# Designing a minibinder against orotate phosphoribosyltransferase

How can a small protein hold a surface that mixes positive charges, aromatic rings and exposed backbone? This site on orotate phosphoribosyltransferase from Actinobacillus succinogenes presents all three, and any polar group that a binder covers needs a partner to replace the water it loses. Every structure and outcome here is computed, not measured in a laboratory.

Target sequence: MQDYKIEFIKFALSRNVLRFGEFKLKSGRVSPYFFNAGLFNTGADLARLGEFYAAAIQANRLAYDVIFGPAYKGIPIGTTVSVALFNRFGLDKPVCFNRKEAKDHGEGGNLIGSPLQGNVLLVDDVITAGTAIREAMDIIAANGATLSAVVIALNRKERGKGELSAVQEVERDYQCRVLSIIELDDLLAFLETDSEYSRYLPSMKAYREQFGVA

Starting binder, 71 residues: RRRYTLAELEELRRSGQYVVLEGDMSPEEKERLLRQVEERARADADDDDDDDEYAVEIVVLTPEELAAARQ

Computed backbone of the complex, before any changes:
């Protein structure tokens, strides 16, 4: 497991963004863990979050022309990721955001920042139902751009109502790559090596066996 | 079974998205309390946003832990 993944897990735990326990999710499913990116809520938290996204982007050698952060959660994420790419790696990338409410004084009035052109790197916190990603894809296509990849904080790697995870459905439907800073197997590897949290390992393994995807 | 420290109990209070289930509570009472907290969490979420996720933490306290949490 790469060092930035271990550090991100520790950071998320320290901020109570990642918690182990017993959680009844919106779906009714009982999960042994929960990840709430909304708790990254200070300037220091956001700065570090951007650095972890940037580390993941660079570690996977993603090629792209513009960062797109869909409203609303993608706006702070896209901002801090772009700043971290510049500060840590010297990469000065264009950044684009959208509005949810049309302010139509002509074509393209829904975008803020740089033009949405070329190969797009889409950033968001998680993919649950995939609605925000699918809306973002319509915007990208309408501007004649191409999705290069999606980057999220955590891929739960668990099936939804069918056999695929929400991430796998997005990858299939749009023929794109979804990269995450961490995924379920990273959490399991962390629990196997960290004595403070090892008591959660049995429930996490059982959860993966019941709901995990390849 | 799972034991909570005082620090963990304080953090649960601050979070506000949990249900405390006492060990001798009936299955029907547990389900009723879970529904109440779920309704509040759903009301706080954007119902038009399928990507808006929430969770309710299920906490089972011993009588000793419950007494300590009320102090």
């Amino acid at each position: 497991m790469q060092d930035y993944k271990i550090e991100f897990i520790k950071f998320a735990l320290s901020r109570n963004v990642l918690r182990f326990g017993e959680f009844k999710l919106k779906s009714g499913r009982v999960s042994p863990y929960f990840f709430n990116a909304g708790l990254f809520n200070t300037g220091a938290d956001l700065a570090r979050l951007g650095e972890f996204y940037a580390a993941a982007i660079q570690a996977n050698r993603l090629a792209y022309d513009v960062i797109f952060g869909p409203a609303y959660k993608g706006i702070p994420i896209g901002t801090t990721v772009s700043v971290a790419l510049f500060n840590r790696f010297g990469l000065d990338k264009p950044v684009c955001f959208n509005r949810k409410e049309a302010k139509d004084h002509g074509e393209g009035g829904n975008l803020i920042g740089s033009p949405l052109q070329g190969n797009v790197l889409l950033v968001d916190d998680v993919i649950t139902a995939g609605t925000a990603i699918r809306e973002a894809m319509d915007i990208i296509a309408a501007n004649g751009a191409t999705l290069s990849a999606v980057v999220i904080a955590l891929n739960r790697k668990e099936r939804g109502k069918g056999e695929l995870s929400a991430v796998q459905e997005v990858e299939r439907d749009y023929q794109c790559r979804v990269l995450s800073i961490i995924e379920l197997d990273d959490l399991l590897a962390f629990l196997e090596t960290d004595s403070e949290y090892s008591r959660y390992l049995p429930s996490m393994k059982a959860y993966r066996e019941q709901f995990g995807v390849a | 079974r799972r034991r909570y420290t005082l620090a963990e109990l304080e953090e649960l209070r601050r979070s506000g998205q949990y249900v405390v289930l006492e060990g001798d509570m009936s299955p029907e009472e547990k389900e009723r309390l879970l529904r109440q907290v779920e309704e509040r969490a759903r009301a706080d979420a954007d119902d038009d946003d399928d990507d808006d996720e929430y969770a309710v933490e299920i906490v089972v306290l011993t009588p000793e832990e419950l007494a300590a949490a009320r102090q």

Each design adds mutations to the template, the best binder so far. Mutated residues always belong to the binder.

## The acidic loop

Is it true that Asp50Tyr and Asp51Gly would leave predicted binding unaffected?

Result: No, it is predicted to drop. In the template, Asp50 only grazes the target, while Asp51 hydrogen-bonds to the target's Thr128 and the backbone from Ala129 to Ala132. Glycine has no side chain to offer that loop, which may explain why this design finds no reliable placement.

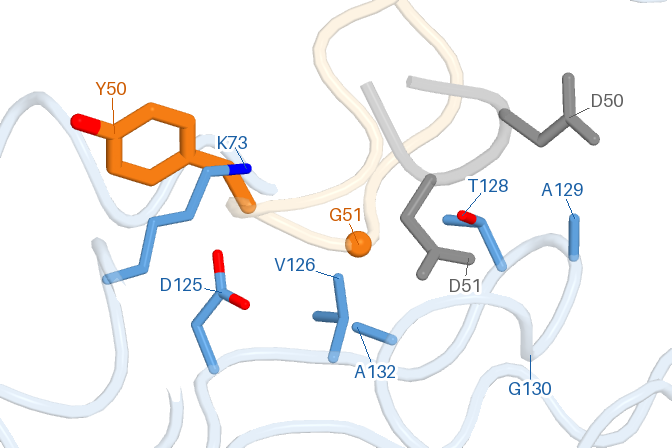
Asp50Tyr and Asp51Gly are overlaid on the earlier pose near target Thr128, Ala129 and Gly130, with old side chains gray, new ones orange and target residues blue. In every panel, a dashed line is a polar contact in that particular model; the discussion ignores those that don't recur across predictions.

Is predicted binding worse or better with Asp51Tyr and Glu53Tyr?

Result: Worse. Again the binder has no dependable pose, so its new contacts are unknown. Glu53 originally rests against the target's Phe34, a plausible partner for a ring, but tyrosine at 51 probably cannot reproduce aspartate's compact hydrogen bonding. The template stays.

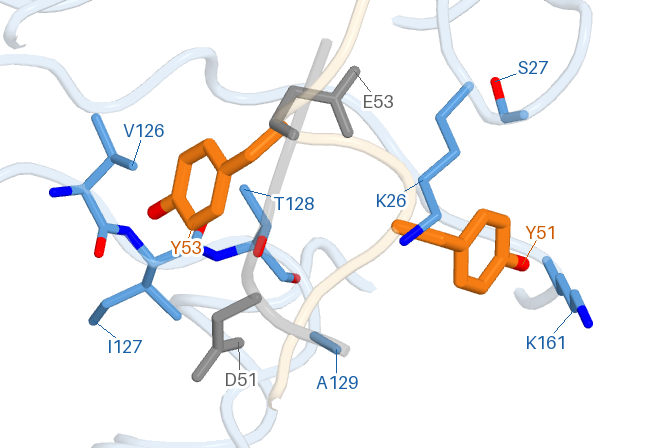
Asp51Tyr and Glu53Tyr are overlaid on the earlier pose near target Lys26, Thr128 and Ala129.

## The helices and the strand edge

Would the variant with Leu12Met and Val37Thr hurt the binder's modelled grip?

Result: No, it is predicted to improve it greatly, and this becomes the template. Leu12 only brushes the target's Arg19, and neither new helix residue keeps a contact. The binder's Tyr18 gains a hydrogen bond to that arginine, so the effect may be indirect, though the contacts hardly explain its size.

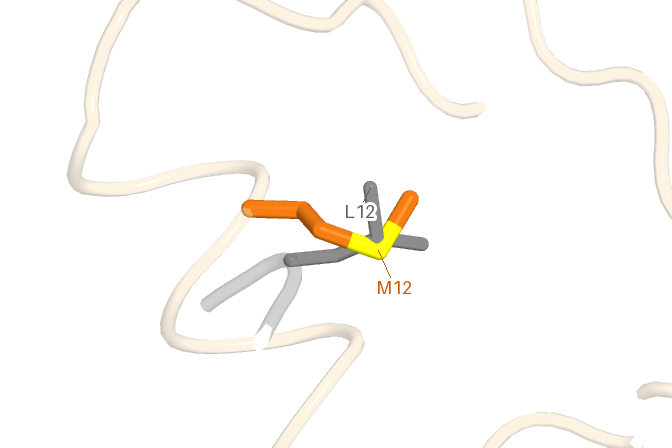
Leu12Met is shown with the old binder overlaid on the new pose and no target residue close enough to draw.

Do Glu38Tyr and Ile58Arg hurt predicted binding?

Result: Yes, they hurt it. Tyr38, in the second helix, still lies against the target's Lys24 and hydrogen-bonds to nearby backbone, but gives up glutamate's salt bridge to that lysine. Arg58, in the second strand, keeps its backbone pairing with the target's Glu22 and adds a salt bridge. Meanwhile the binder's Asp51 loses its bond to target Ala129. The new contacts apparently do not repay the losses.

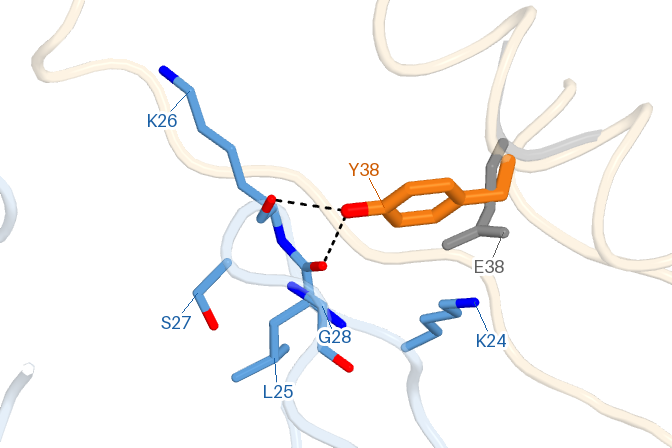
Glu38Tyr is shown beside target Lys24, Leu25, Lys26 and Gly28.

## The loop and its adjoining strand

Is it true that Asp50Pro and Val59Ile would leave predicted binding unaffected?

Result: No, it is predicted to rise, and both mutations join the template. Pro50 skims the target just as aspartate does, and strand position 59 has no lasting contact either way. Proline might stiffen the loop, or isoleucine steady the strand, but the contacts do not settle it.

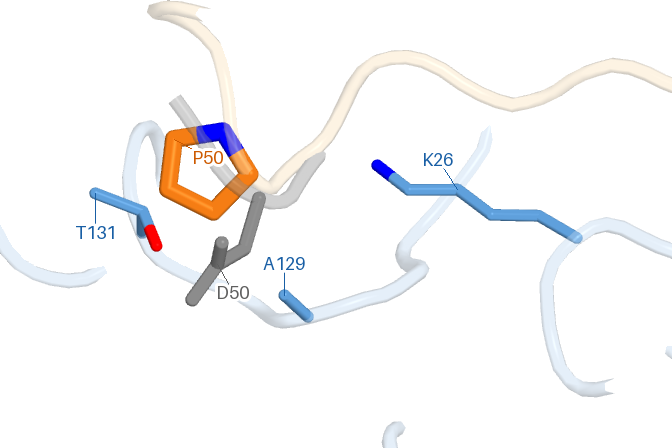
Asp50Pro is shown near target Lys26, Ala129 and Thr131.

Is predicted binding worse or better with Glu53Leu and Ile58Ala?

Result: Far worse, with no trustworthy pose. Leucine removes a negative charge beside the target's Phe34, in a site rich in lysines. Alanine removes most of the side chain that lies against the target's Glu22. Either could contribute, and neither is kept.

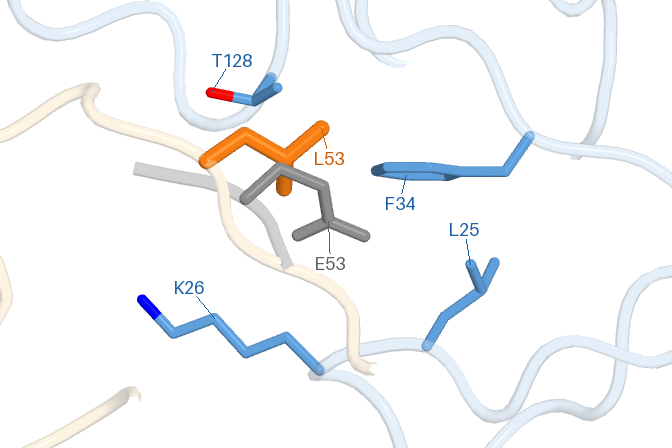
Glu53Leu is shown near target Leu25, Lys26, Phe34 and Thr128.

Would the variant with Gly23Glu and Asp46Gly hurt the modelled grip?

Result: No, it is expected to improve it, giving a new template. Neither loop position holds the target before or after, but the binder's Asp51 gains a hydrogen bond to the target's Thr131. Perhaps a more flexible loop lets that aspartate settle better, although the two mutations are not separated.

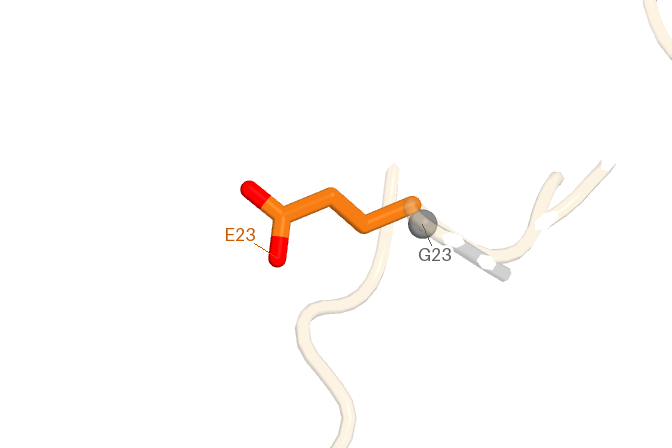
Gly23Glu is shown with no target residue close enough to draw.

Do Asp49Asn and Asp51Leu hurt predicted binding?

Result: Yes, severely. Asn49 loses aspartate's faint contact with the target's Lys26 and Lys100. Leu51, whose side chain cannot hydrogen-bond, leaves the target's Thr128 loop and rests on its Lys73. The binder's Asp52 and Tyr54 also lose their backbone bonds to target Lys26, suggesting that the disruption spreads along the chain.

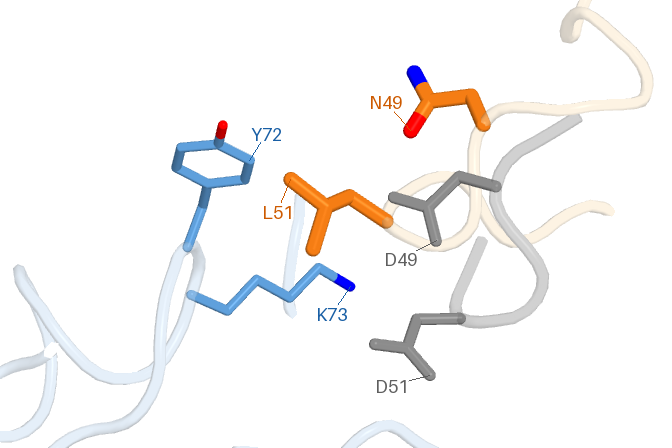
Asp49Asn and Asp51Leu are shown near target Tyr72 and Lys73, with the old binder overlaid on the new pose.

Is it true that Asp49Tyr and Glu53Gln would leave predicted binding unaffected?

Result: No, it is predicted to drop sharply. Tyr49 only grazes the target's Lys26, and Gln53 loosens the contact with its Phe34. The binder shifts, and its Asp51 trades bonds to target Thr128, Gly130 and Thr131 for a salt bridge with Lys26. Removing the flanking negative charges may let that lysine draw the aspartate away.

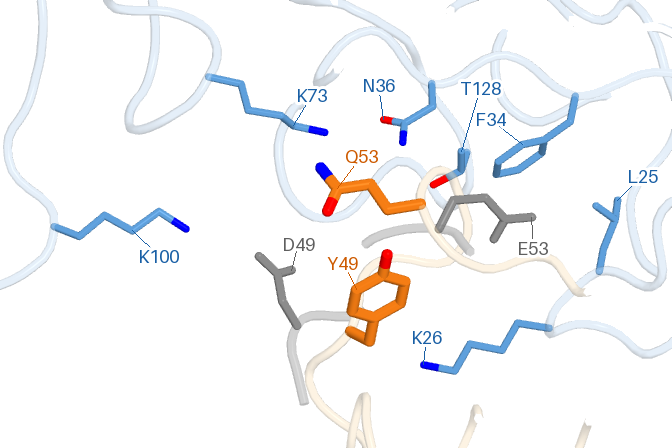
Asp49Tyr and Glu53Gln are shown near target Lys26, Phe34, Lys73 and Lys100.

Is predicted binding worse or better with Gln17Glu and Glu53Asp?

Result: Neither; it is about the same, so the template stays. Loop position 17 has no persistent contact in either form. The shorter Asp53 only brushes the target's Phe34 but retains the charge, which hints that charge matters more here than close packing.

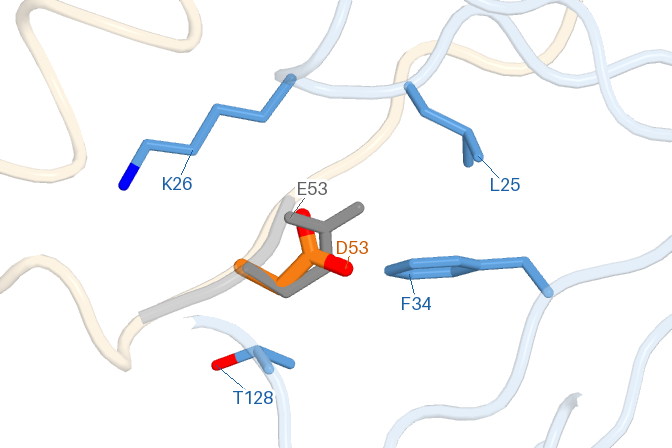
Glu53Asp is shown near target Lys26, Phe34 and Thr128.

Would the variant with Glu53Asp and Tyr54Asn hurt the modelled grip?

Result: Yes, it is predicted to weaken it. This time Asp53 does rest on the target's Phe34. Asn54 preserves the backbone bond to the target's Lys26 but loses tyrosine's packing against that residue. Since Glu53Asp is tolerated in the previous design, the missing ring is the likelier cause.

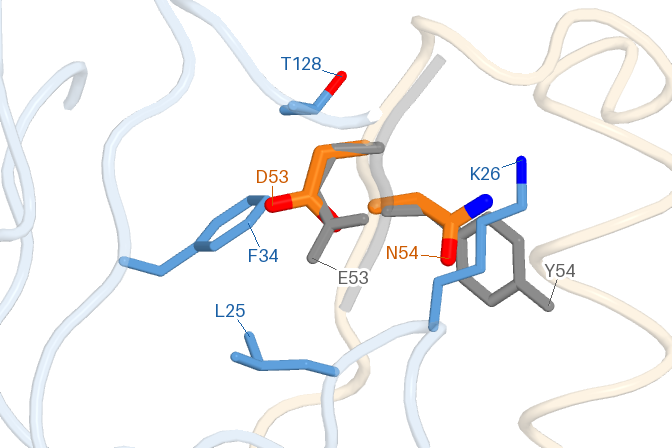
Glu53Asp and Tyr54Asn are shown near target Leu25, Lys26 and Phe34.

Do Asp51Leu and Ile58Val hurt predicted binding?

Result: Yes, greatly. Val58 keeps isoleucine's backbone pairing and packing with the target's Glu22. Leu51 sits against the target's Thr131 and Ala132, but all of aspartate's hydrogen bonds are gone. Covering polar backbone with hydrocarbon probably accounts for much of the loss.

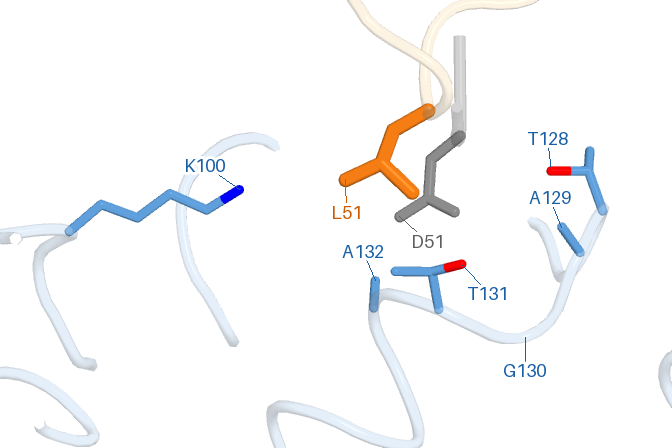
Asp51Leu is shown beside target Thr128, Gly130, Thr131 and Ala132.

## The strands and their surroundings

Is it true that Arg2Pro and Met25Gln would leave predicted binding unaffected?

Result: Yes, it is essentially unaffected. Arg2 reaches the target's Tyr200 in the starting binder but has no steady contact in the current template. Nor do Met25 and the two replacements, so these loop mutations have little to disturb. Neither is carried forward.

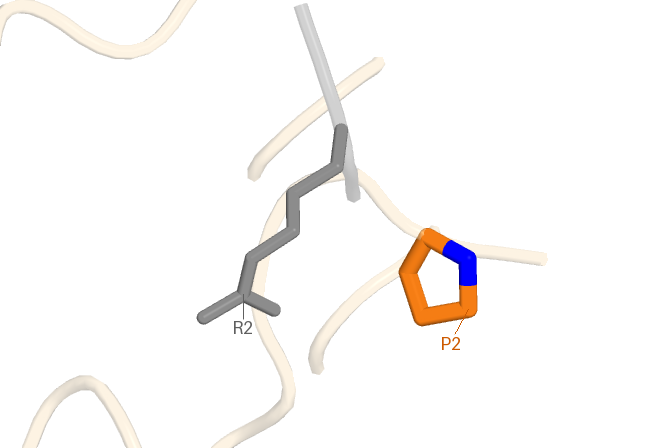
Arg2Pro is shown with the old binder overlaid on the new pose and no target residue close enough to draw.

Is predicted binding worse or better with Glu38Asp and Ala55Glu?

Result: Far worse. Asp38 keeps its charge but appears too short for the salt bridge to the target's Lys24. Ala55, on the second strand, nestles among the target's Phe23, Leu25 and Phe34; glutamate brings a charge into that nonpolar patch and loses the leucine contact. The bond from binder Tyr18 to target Arg19 also disappears.

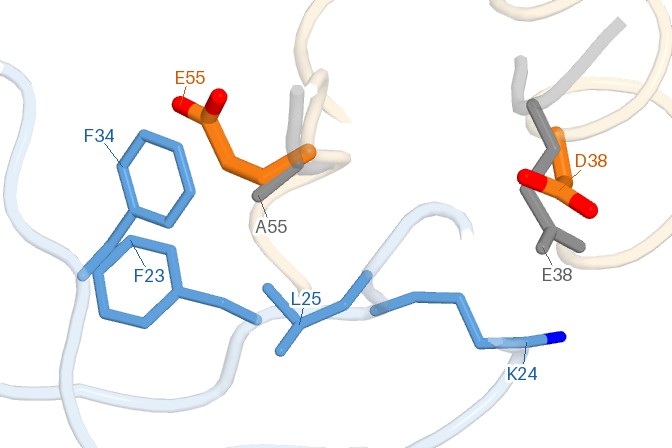
Glu38Asp and Ala55Glu are shown with target Phe23, Lys24, Leu25 and Phe34.

Would the variant with Tyr18Trp and Val56Met hurt the modelled grip?

Result: Yes, binding is expected to weaken. Trp18, on the first strand, lacks tyrosine's hydroxyl and loses the hydrogen bond to the target's Arg19. Met56 keeps its backbone pairing with the target's Lys24 and adds packing there, possibly crowding its neighbours: binder Glu38 stops packing on that lysine, and Ala55 on target Leu25.

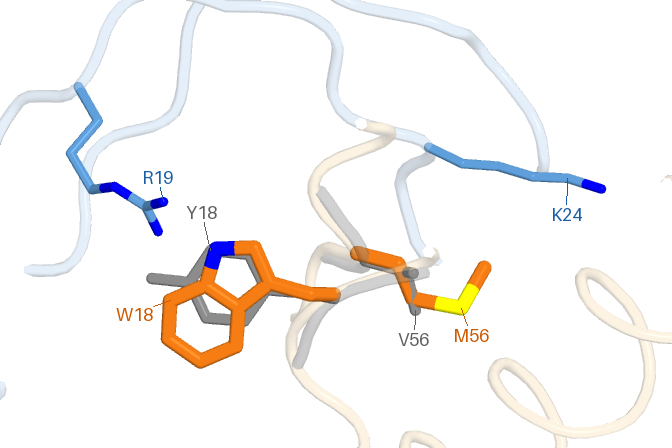
Tyr18Trp and Val56Met are shown beside target Arg19 and Lys24.

Do Asp51Asn and Glu57Phe hurt predicted binding?

Result: Yes, by a wide margin. Asparagine matches aspartate's size but is neutral, and Asn51 only skims the target's Thr128 loop. Phe57 lies against the target's Gly21 and Phe23 but forfeits glutamate's salt bridge to its Arg19. Either lost charge could be responsible.

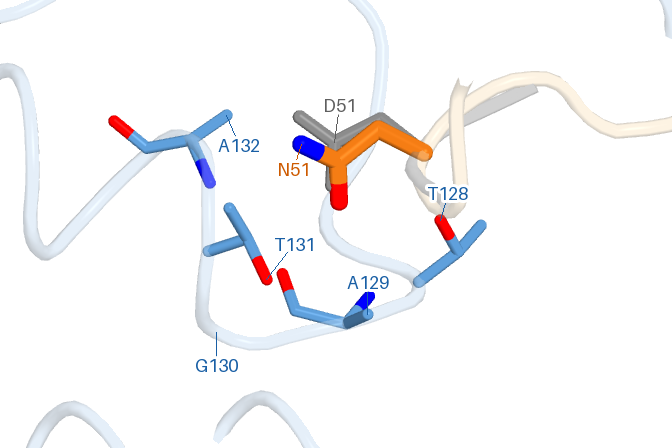
Asp51Asn is shown beside the target stretch from Thr128 to Ala132.

## What this target wants

The best design carries Leu12Met, Gly23Glu, Val37Thr, Asp46Gly, Asp50Pro and Val59Ile. Its predicted binding is far better than the starting binder's, and its interface is modelled with confidence.

Final sequence: RRRYTLAELEEMRRSGQYVVLEEDMSPEEKERLLRQTEERARADAGDDDPDDEYAVEIIVLTPEELAAARQ

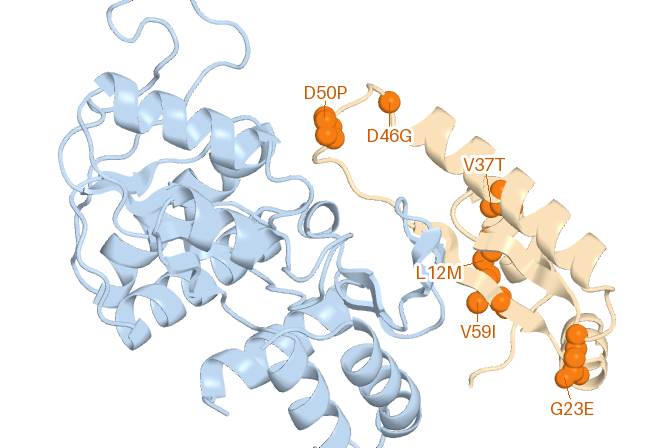
The whole final complex is shown with the target pale blue, the binder pale orange and side chains that differ from the start as orange spheres.

The predictions favor aspartate at binder position 51, hydrogen-bonded to the target's Thr128 to Ala132 stretch. Every design that replaces it fares worse, although each carries a second mutation. They also favor backbone pairing from binder positions 54, 56 and 58 to target Lys26, Lys24 and Glu22, with a tyrosine ring at 54 and a small nonpolar residue at 55.

Around this core, the modelled preferences are for glutamate at 38 to reach target Lys24, glutamate at 57 and tyrosine at 18 to meet target Arg19, and an acid of either length at 53. They argue against neutralizing these acids, putting a charge at 55, or trading polar bonds for bulk. The predicted gains all come from positions with little or no target contact, which suggests preserving the interface and tuning the residues that support it.